# Reading an antibody interface with a DUF86 protein, step by step

The starting design was an antibody Fv modelled against a largely helical surface of a DUF86 domain-containing protein from Coriobacteriia. All structures and outcomes described here were predicted by computer, not measured.

Target sequence: MNAKRDDLSRLQEIHDIILQTKRQLRALEFTRSRFCDPDNDEDDLIAEGIMNRVLRVTEEVGRLSDEVSQRYGFEKHAVLGVRNRLAHAYGDVDREIIWAVIEHDFDELLASCALYCEDNGLDLE

Starting design: VH: QVQLQESGPGLVKPSETLSLTCTVSGFSVTEHALHWVRQAPGKGLEWLGVIEYGIMEYYNTPFTSRLTISVDTSKNQFSLKLSSVTAADTAVYYCARSHATVIDHWGQGTLVTVSS VL: EIVLTQSPDFQSVTPKEKVTITCRASQSVNIFLHWYQQKPDQSPKLLIKHANRLESGIPSRFSGSGSGTDFTLTINSLEAEDAATYYCQQSRYFPWTFGQGTKLEIK

Predicted complex (target, then binder):
Amino acid sequence: MNAKRDDLSRLQEIHDIILQTKRQLRALEFTRSRFCDPDNDEDDLIAEGIMNRVLRVTEEVGRLSDEVSQRYGFEKHAVLGVRNRLAHAYGDVDREIIWAVIEHDFDELLASCALYCEDNGLDLE
Amino acid sequence: QVQLQESGPGLVKPSETLSLTCTVSGFSVTEHALHWVRQAPGKGLEWLGVIEYGIMEYYNTPFTSRLTISVDTSKNQFSLKLSSVTAADTAVYYCARSHATVIDHWGQGTLVTVSS
Amino acid sequence: EIVLTQSPDFQSVTPKEKVTITCRASQSVNIFLHWYQQKPDQSPKLLIKHANRLESGIPSRFSGSGSGTDFTLTINSLEAEDAATYYCQQSRYFPWTFGQGTKLEIK
């Protein structure tokens, strides 16, 4: 399979999930406390959905080619440690750790995506 | 065009609250992380804190008890309130925005003097 | 918090010479290190983002290098308008921090 085409598709997915998740969090005013300690069934269900967004991002990062992952800093990103915990512990991961990915790591991933696009003359929509 | 502009009183008395507003144009205060940075006369840059609407806020450690950053989405503004000021808080205050971990636009800065 | 230490604090430089400014982080910031130029009575201006990426509109005589803890800003043929104070800034960890600054003057 063409690894370069697969990488672009994965980078597009990473970018889109991050932006969609941020947009939805803003629209719902879905705060850290609602995510980490929901006090009703609706917020608990939404929080599980947000955890799935983080899992999908970490899985796409983990499937980037070695070349892209190393060159653009994805290989060194702490989010890979989160993916391993989610994959092994089911729902055992502290929600505060997952929220820290949203607060901090999402922007770093967007930066790495932008660096790839800059070098290859591409845009992610 | 992306622009940020600070406004507020240039003189504040000791022990009072410093209050500044940043008016932005060319983007929405809900689209980017928004920062306050200050610079005492003749000194370096000091990061005060960040707000990302609907997601997070973080204040630099020395300011956690005195600083509030807030967003007014209807006016497309964000603000700083710094309570219990002293002469050490005399500085030029900058508002700024960031995208993907980079501060890419700064306001012009406004001097605030804390004096009796 | 991450301490950024710049070197030198001050340098007086002849036009057309090469200038090198270093920034050392107290722990790794990966590529999340940026360089700003501040001229007297002006706000800071982004020069280099993510260690080595030249910002749009910045002259090509500016370049950056490094990753992890050791970073360098280079001006390859100094011009009179480059007299300014230069800051490195890290965005890997909150609180975000700036280096103490490097002031360049023209001889």

HC and LC mark the binder's heavy and light chains. Numbering is sequential along each chain and follows no antibody convention.

The HC loops sat against two target patches. At the first, HC Glu52 formed salt bridges with Lys22 and Arg26, while HC Ile55 lay against both and against Leu25. At the second, HC Ala100 and Thr101 covered Asp107, Glu108, Leu110 and Ala111. Two arginines reached acidic target residues: LC Arg53 paired with Glu118 and Asp119, and LC Arg92 with Glu108.

Each step was built on and compared with the best design so far, called the reference.

## Step 1: HC Y53N and LC R53F

HC Tyr53 had hydrogen-bonded to target Glu29, and LC Arg53 had rested on target Leu115 while making its salt bridges. The pair of replacements was strongly disfavored by the calculation, so the starting design remained the reference.

The variant could not be placed reliably on the target. Phenylalanine cannot form salt bridges and asparagine has less reach than tyrosine, so either could have contributed.

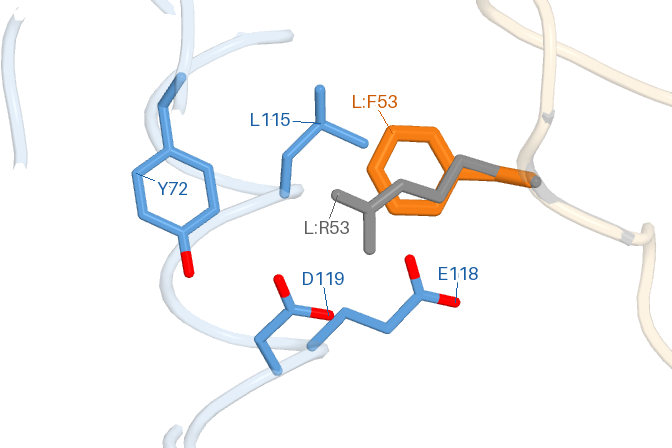
LC R53F overlaid on the earlier pose, with the old side chain in gray, the new one in orange, and target Tyr72, Leu115, Glu118 and Asp119 in blue. Dashes in these pictures mark polar contacts in a single prediction; some don't hold up in repeat predictions, and the text doesn't count them.

## Step 2: HC T101M and LC R53Y

HC Thr101 had lain against target Asp107 and Glu108, and LC Arg53 against Leu115 and the neighboring acids. The result was a large predicted loss, and neither replacement was kept.

No dependable arrangement emerged. Tyrosine offers a hydrogen bond but no positive charge, and methionine may have been too long for the threonine's space.

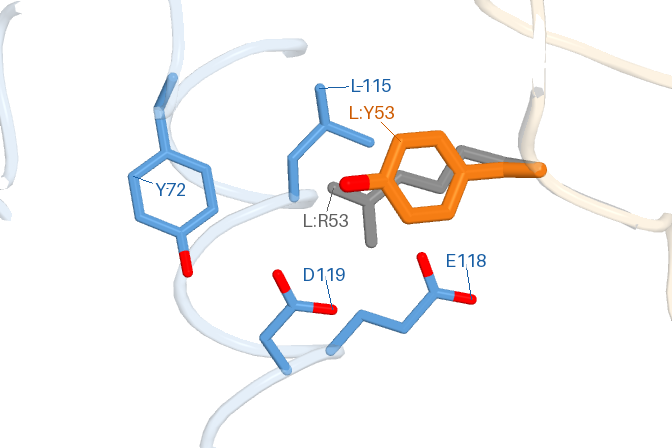
LC R53Y overlaid on the earlier pose, beside target Tyr72, Leu115, Glu118 and Asp119.

## Step 3: LC F32N

The ring of LC Phe32 had leaned on target Glu108. With asparagine there, the modelled interface deteriorated sharply, and the reference stood.

The new contacts were uncertain, but the loss belonged to this single replacement. A ring can cover the nonpolar stem of a glutamate, and a small amide probably supplied too little surface to do so.

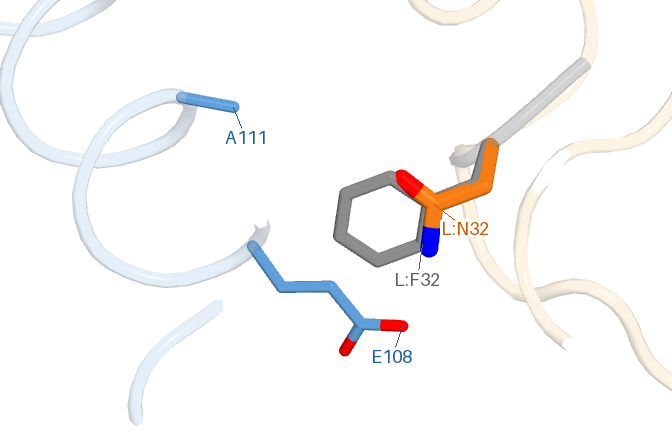
LC F32N superimposed on the earlier pose, near target Glu108 and Ala111.

## Step 4: HC Y53V and A100L, LC F32Y and R53H

HC Tyr53 had contacted target Glu29, and HC Ala100 had touched Leu110 and Ala111. LC Phe32 had met Glu108, while LC Arg53 had engaged Leu115, Glu118 and Asp119. The combination was predicted to be severely damaging and was dropped.

Without a trustworthy pose, the four effects were hard to interpret. Histidine, shorter than arginine and mostly neutral, was a plausible cause, although a losing combination does not condemn every member.

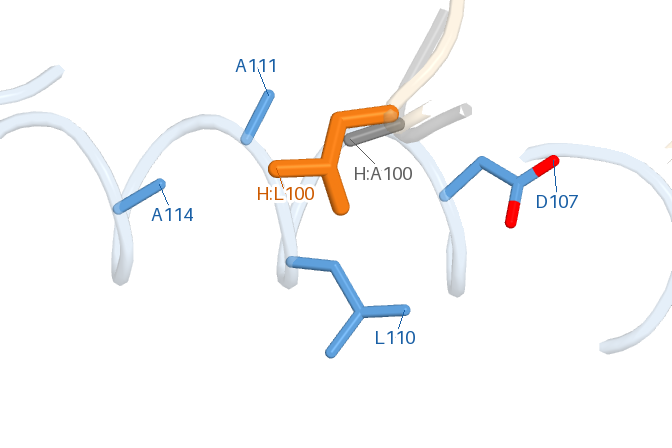
HC A100L overlaid on the earlier pose, among target Asp107, Leu110, Ala111 and Ala114.

## Step 5: HC T30W, G54M and M56K, LC R53K

HC Thr30 had made a backbone hydrogen bond with target Arg26, and HC Gly54 had grazed Leu25, Arg26 and Phe30. HC Met56 had touched Glu103, and LC Arg53 had held its two acids. This set was computed to be highly unfavorable and was discarded.

Its placement was unresolved. Lysine preserved the charge at LC 53 but lacks arginine's broad hydrogen-bonding head, and the added HC bulk or charge could equally have interfered.

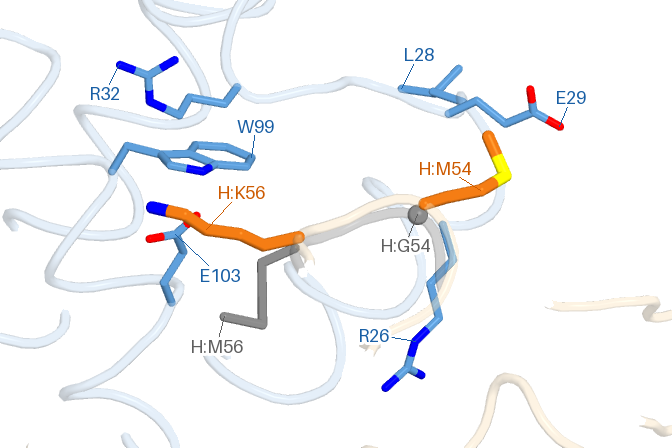
HC M56K and G54M overlaid on the earlier pose, with target residues including Arg26, Glu29, Trp99 and Glu103.

## Step 6: HC G54A and H99Y

HC Gly54 had only brushed the target around Arg26, and HC His99 had made no lasting contact. The calculation strongly disfavored the variant, leaving the reference unchanged.

No clear pose was obtained, and the original contacts did not explain the loss. An indirect effect on loop shape was possible.

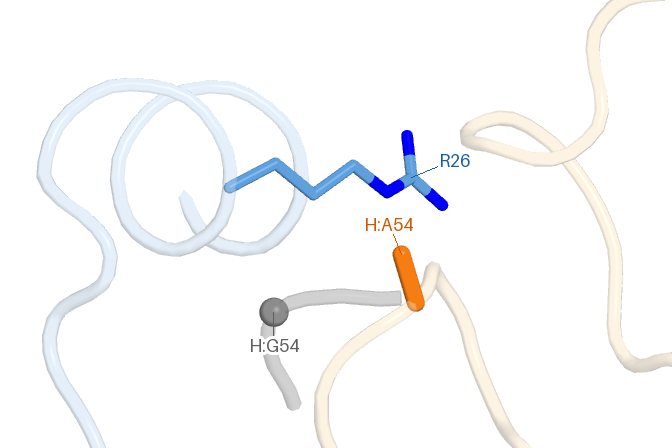
HC G54A superimposed on the earlier pose, next to target Arg26.

## Step 7: HC G54A and LC R53L

The same replacement at the lightly engaged HC Gly54 accompanied leucine at LC Arg53, the partner of target Leu115, Glu118 and Asp119. A large predicted loss followed, and both were set aside.

The geometry was again uncertain. Leucine might suit Leu115 but offers the acids nothing; its effect could not be separated from the alanine's.

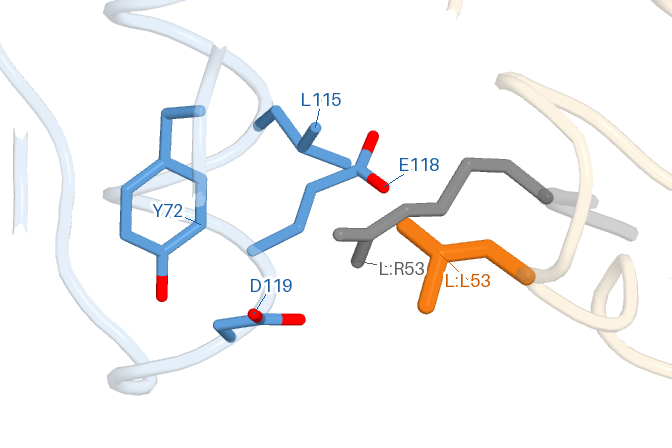
LC R53L with target Tyr72, Leu115, Glu118 and Asp119.

## Step 8: HC E52D, Y53D and A100P, LC F32E

HC Glu52 had paired with target Lys22 and Arg26 while lying close to the like-charged Asp107. HC Tyr53 had reached Glu29, HC Ala100 had met Leu110 and Ala111, and LC Phe32 had covered Glu108. The modelled interface deteriorated greatly, and nothing was carried forward.

The variant found no convincing position. New carboxylates near target Glu29 and Glu108 may have been repelled, and proline could have distorted the third HC loop.

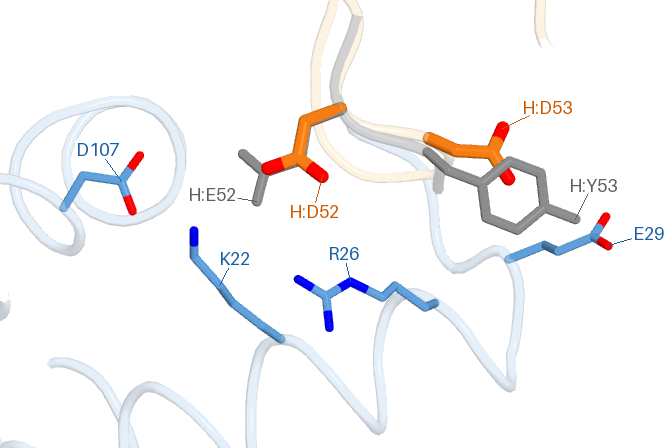
HC E52D and Y53D overlaid on the earlier pose, near target Lys22, Arg26, Glu29 and Asp107.

## Step 9: HC G54L

Lacking a side chain, HC Gly54 had made only glancing contact with target Leu25, Arg26 and Phe30. Leucine was predicted to be advantageous, and this variant became the reference.

HC Leu54 settled against target Arg26 and Glu29. HC Ile55 gained a backbone hydrogen bond with Trp99 but lost contact with Lys22, and LC Arg92 now reached Glu75. HC Tyr53 gave up its hydrogen bond to Glu29. The gain likely came from covering the nonpolar stems of charged residues, together with this wider adjustment.

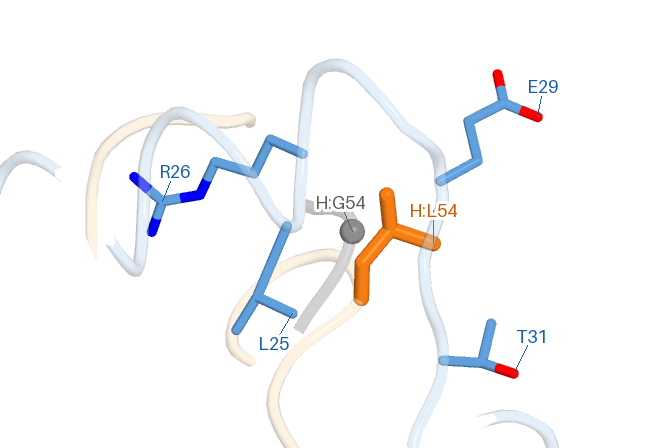
HC G54L among target Leu25, Arg26, Glu29 and Thr31.

## Step 10: LC F32P

In the new reference, LC Phe32 still rested on target Glu108. Proline was computed to be unfavorable, so phenylalanine stayed.

LC Pro32 made no persistent target contact. As with asparagine, the smaller side chain probably could not replace the aromatic surface.

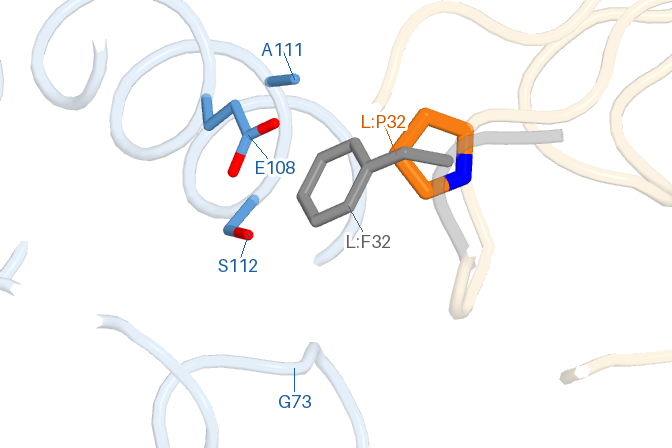
LC F32P near target Gly73, Glu108, Ala111 and Ser112.

## Step 11: LC H50Y, R53K, S91N and R92E

LC His50 had touched target Ala111 and Leu115, beside the salt bridges of LC Arg53. LC Ser91 had skimmed Glu108, and LC Arg92 had paired with both Glu75 and Glu108. The replacements were predicted to be very damaging and were not adopted.

No reliable complex resulted. Placing a negative charge at LC 92, between two target glutamates, was the most obvious suspect, though it was not isolated.

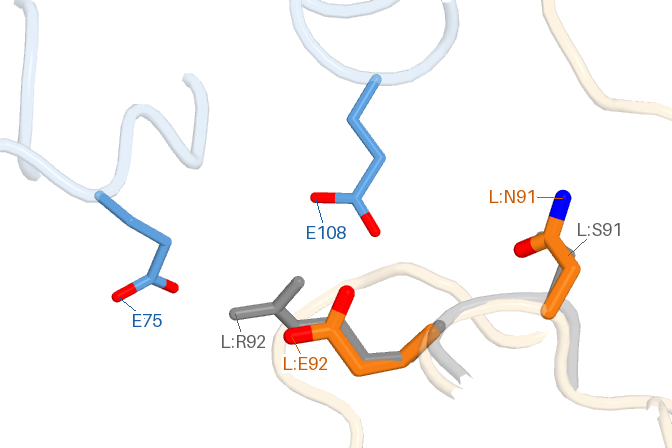
LC R92E and S91N overlaid on the earlier pose, beside target Glu75 and Glu108.

## Step 12: LC S91F and R92E

LC Ser91 had scarcely met target Glu108, whereas LC Arg92 had formed salt bridges with it and with Glu75. The outcome was a large predicted loss, and the reference was retained.

This variant also lacked a settled pose. The shared charge reversal strengthened the case for repulsion, but both steps also enlarged LC 91, so crowding remained possible.

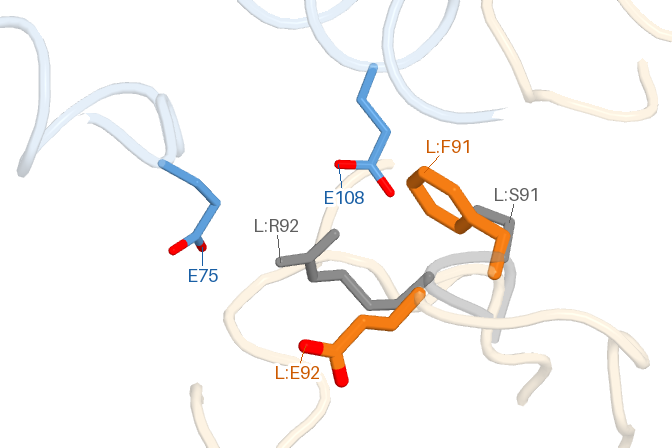
LC R92E and S91F overlaid on the earlier pose, beside target Glu75 and Glu108.

## Step 13: HC A100L and LC R92K

In the reference, HC Ala100 touched target Ala111, and LC Arg92 bridged Glu75 and Glu108. The modelled interface improved, and both replacements entered the reference.

HC Leu100 reached target Leu110 as well as Ala111, while LC Lys92 preserved both salt bridges. HC Ile55 also gained contact with Ile102 and Glu103. Extra hydrophobic contact with the charge conserved was a reasonable explanation, but neither replacement could take sole credit.

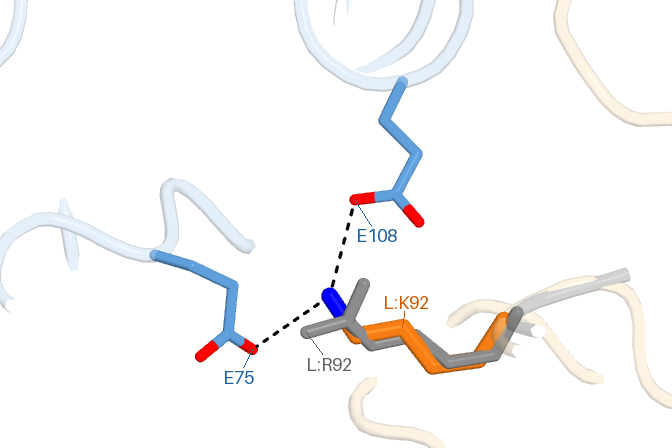
LC R92K with target Glu75 and Glu108.

## Step 14: HC Y53G, L54A, L100Q and T101V

HC Tyr53 by now only grazed target Glu29, against which HC Leu54 rested. HC Leu100 covered Leu110 and Ala111, and HC Thr101 met Asp107 and Glu108. The set was favored by the calculation, and all four were carried forward.

HC Gly53 brushed target Arg26, HC Ala54 had no stable contact, and HC Gln100 kept Ala111. HC Val101 retained the threonine's partners. Elsewhere, HC Ile55 gained Glu29, HC Met56 gained Trp99, and LC Ile31 gained Tyr72. HC Glu52 lost its salt bridge to Arg26, and HC Ile55 lost its Trp99 hydrogen bond and Ile102 contact.

Contacts at the replaced positions did not explain the gain. A less bulky second HC loop may have let neighboring residues settle differently.

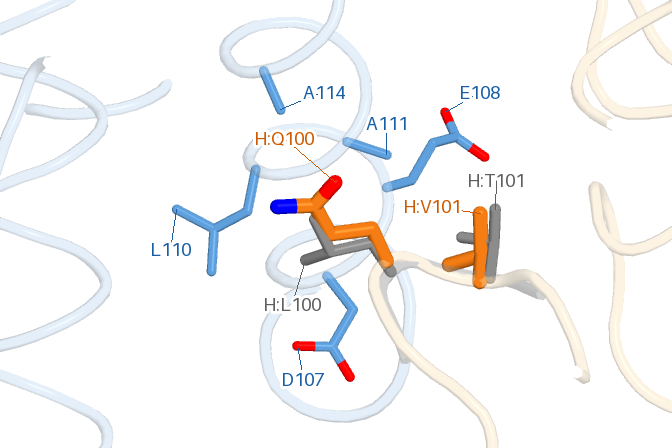
HC L100Q and T101V among target Asp107, Glu108, Leu110, Ala111 and Ala114.

## Step 15: HC T30D and LC K92H

HC Thr30 had lain against target Arg26, and LC Lys92 had paired with Glu75 and Glu108. The replacements were predicted to be tolerated, with essentially no change, so the reference stayed.

HC Asp30 made a backbone hydrogen bond with Arg26. LC His92 hydrogen-bonded to both glutamates and rested on Glu75. These bonds may have substituted for the salt bridges, or the two replacements may have offset each other.

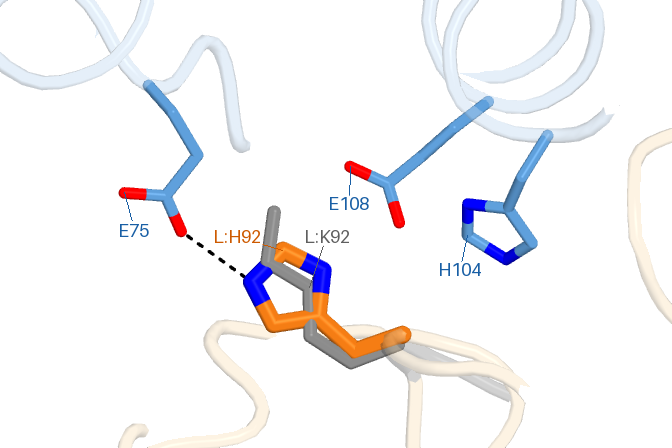
LC K92H near target Glu75, His104 and Glu108.

## What the predictions favor for this target

The best design came from step 14. Relative to the start it carried HC Y53G, G54A, A100Q and T101V with LC R92K, giving a large predicted gain and a confidently modelled interface.

Final design: VH: QVQLQESGPGLVKPSETLSLTCTVSGFSVTEHALHWVRQAPGKGLEWLGVIEGAIMEYYNTPFTSRLTISVDTSKNQFSLKLSSVTAADTAVYYCARSHQVVIDHWGQGTLVTVSS VL: EIVLTQSPDFQSVTPKEKVTITCRASQSVNIFLHWYQQKPDQSPKLLIKHANRLESGIPSRFSGSGSGTDFTLTINSLEAEDAATYYCQQSKYFPWTFGQGTKLEIK

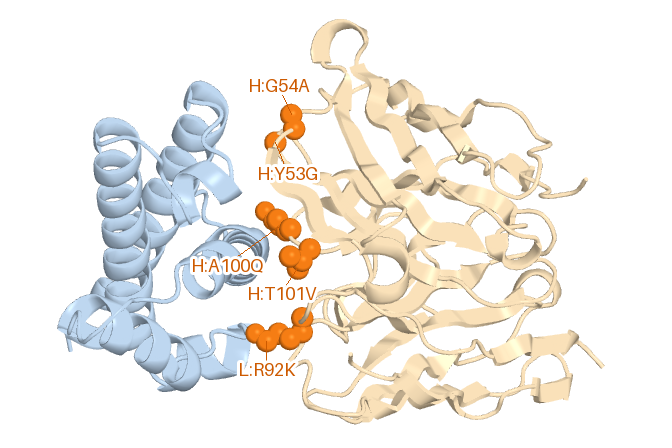
The whole final complex, with the target in pale blue, the binder in pale orange, and side chains that differ from the start as orange spheres.

The predictions favor complementing the target's acids. That means arginine at LC 53 for Glu118 and Asp119, and a cation, or perhaps a hydrogen-bonding histidine, at LC 92 for Glu75 and Glu108. Every variant lacking LC Arg53 fared far worse, although each had other replacements too. Phenylalanine at LC 32, against target Gly73 and Glu108, has more direct support from single replacements. LC Ser91, Phe94 and Trp96 also engaged target His104 in the final model.

On the HC side, the favored model pairs Glu52 with target Lys22 and sets hydrophobic Ile55 and Met56 against target Leu25, Glu29 and Trp99. HC 100 accepts leucine or glutamine over Ala111, and HC 101 a compact, branched side chain. HC 54 appears to depend on context: leucine helped alone, while alanine occurred in both losing and winning combinations.

The predictions argue against shrinking LC Phe32 and, less directly, against replacing LC Arg53 or placing acidic side chains opposite the target's glutamates.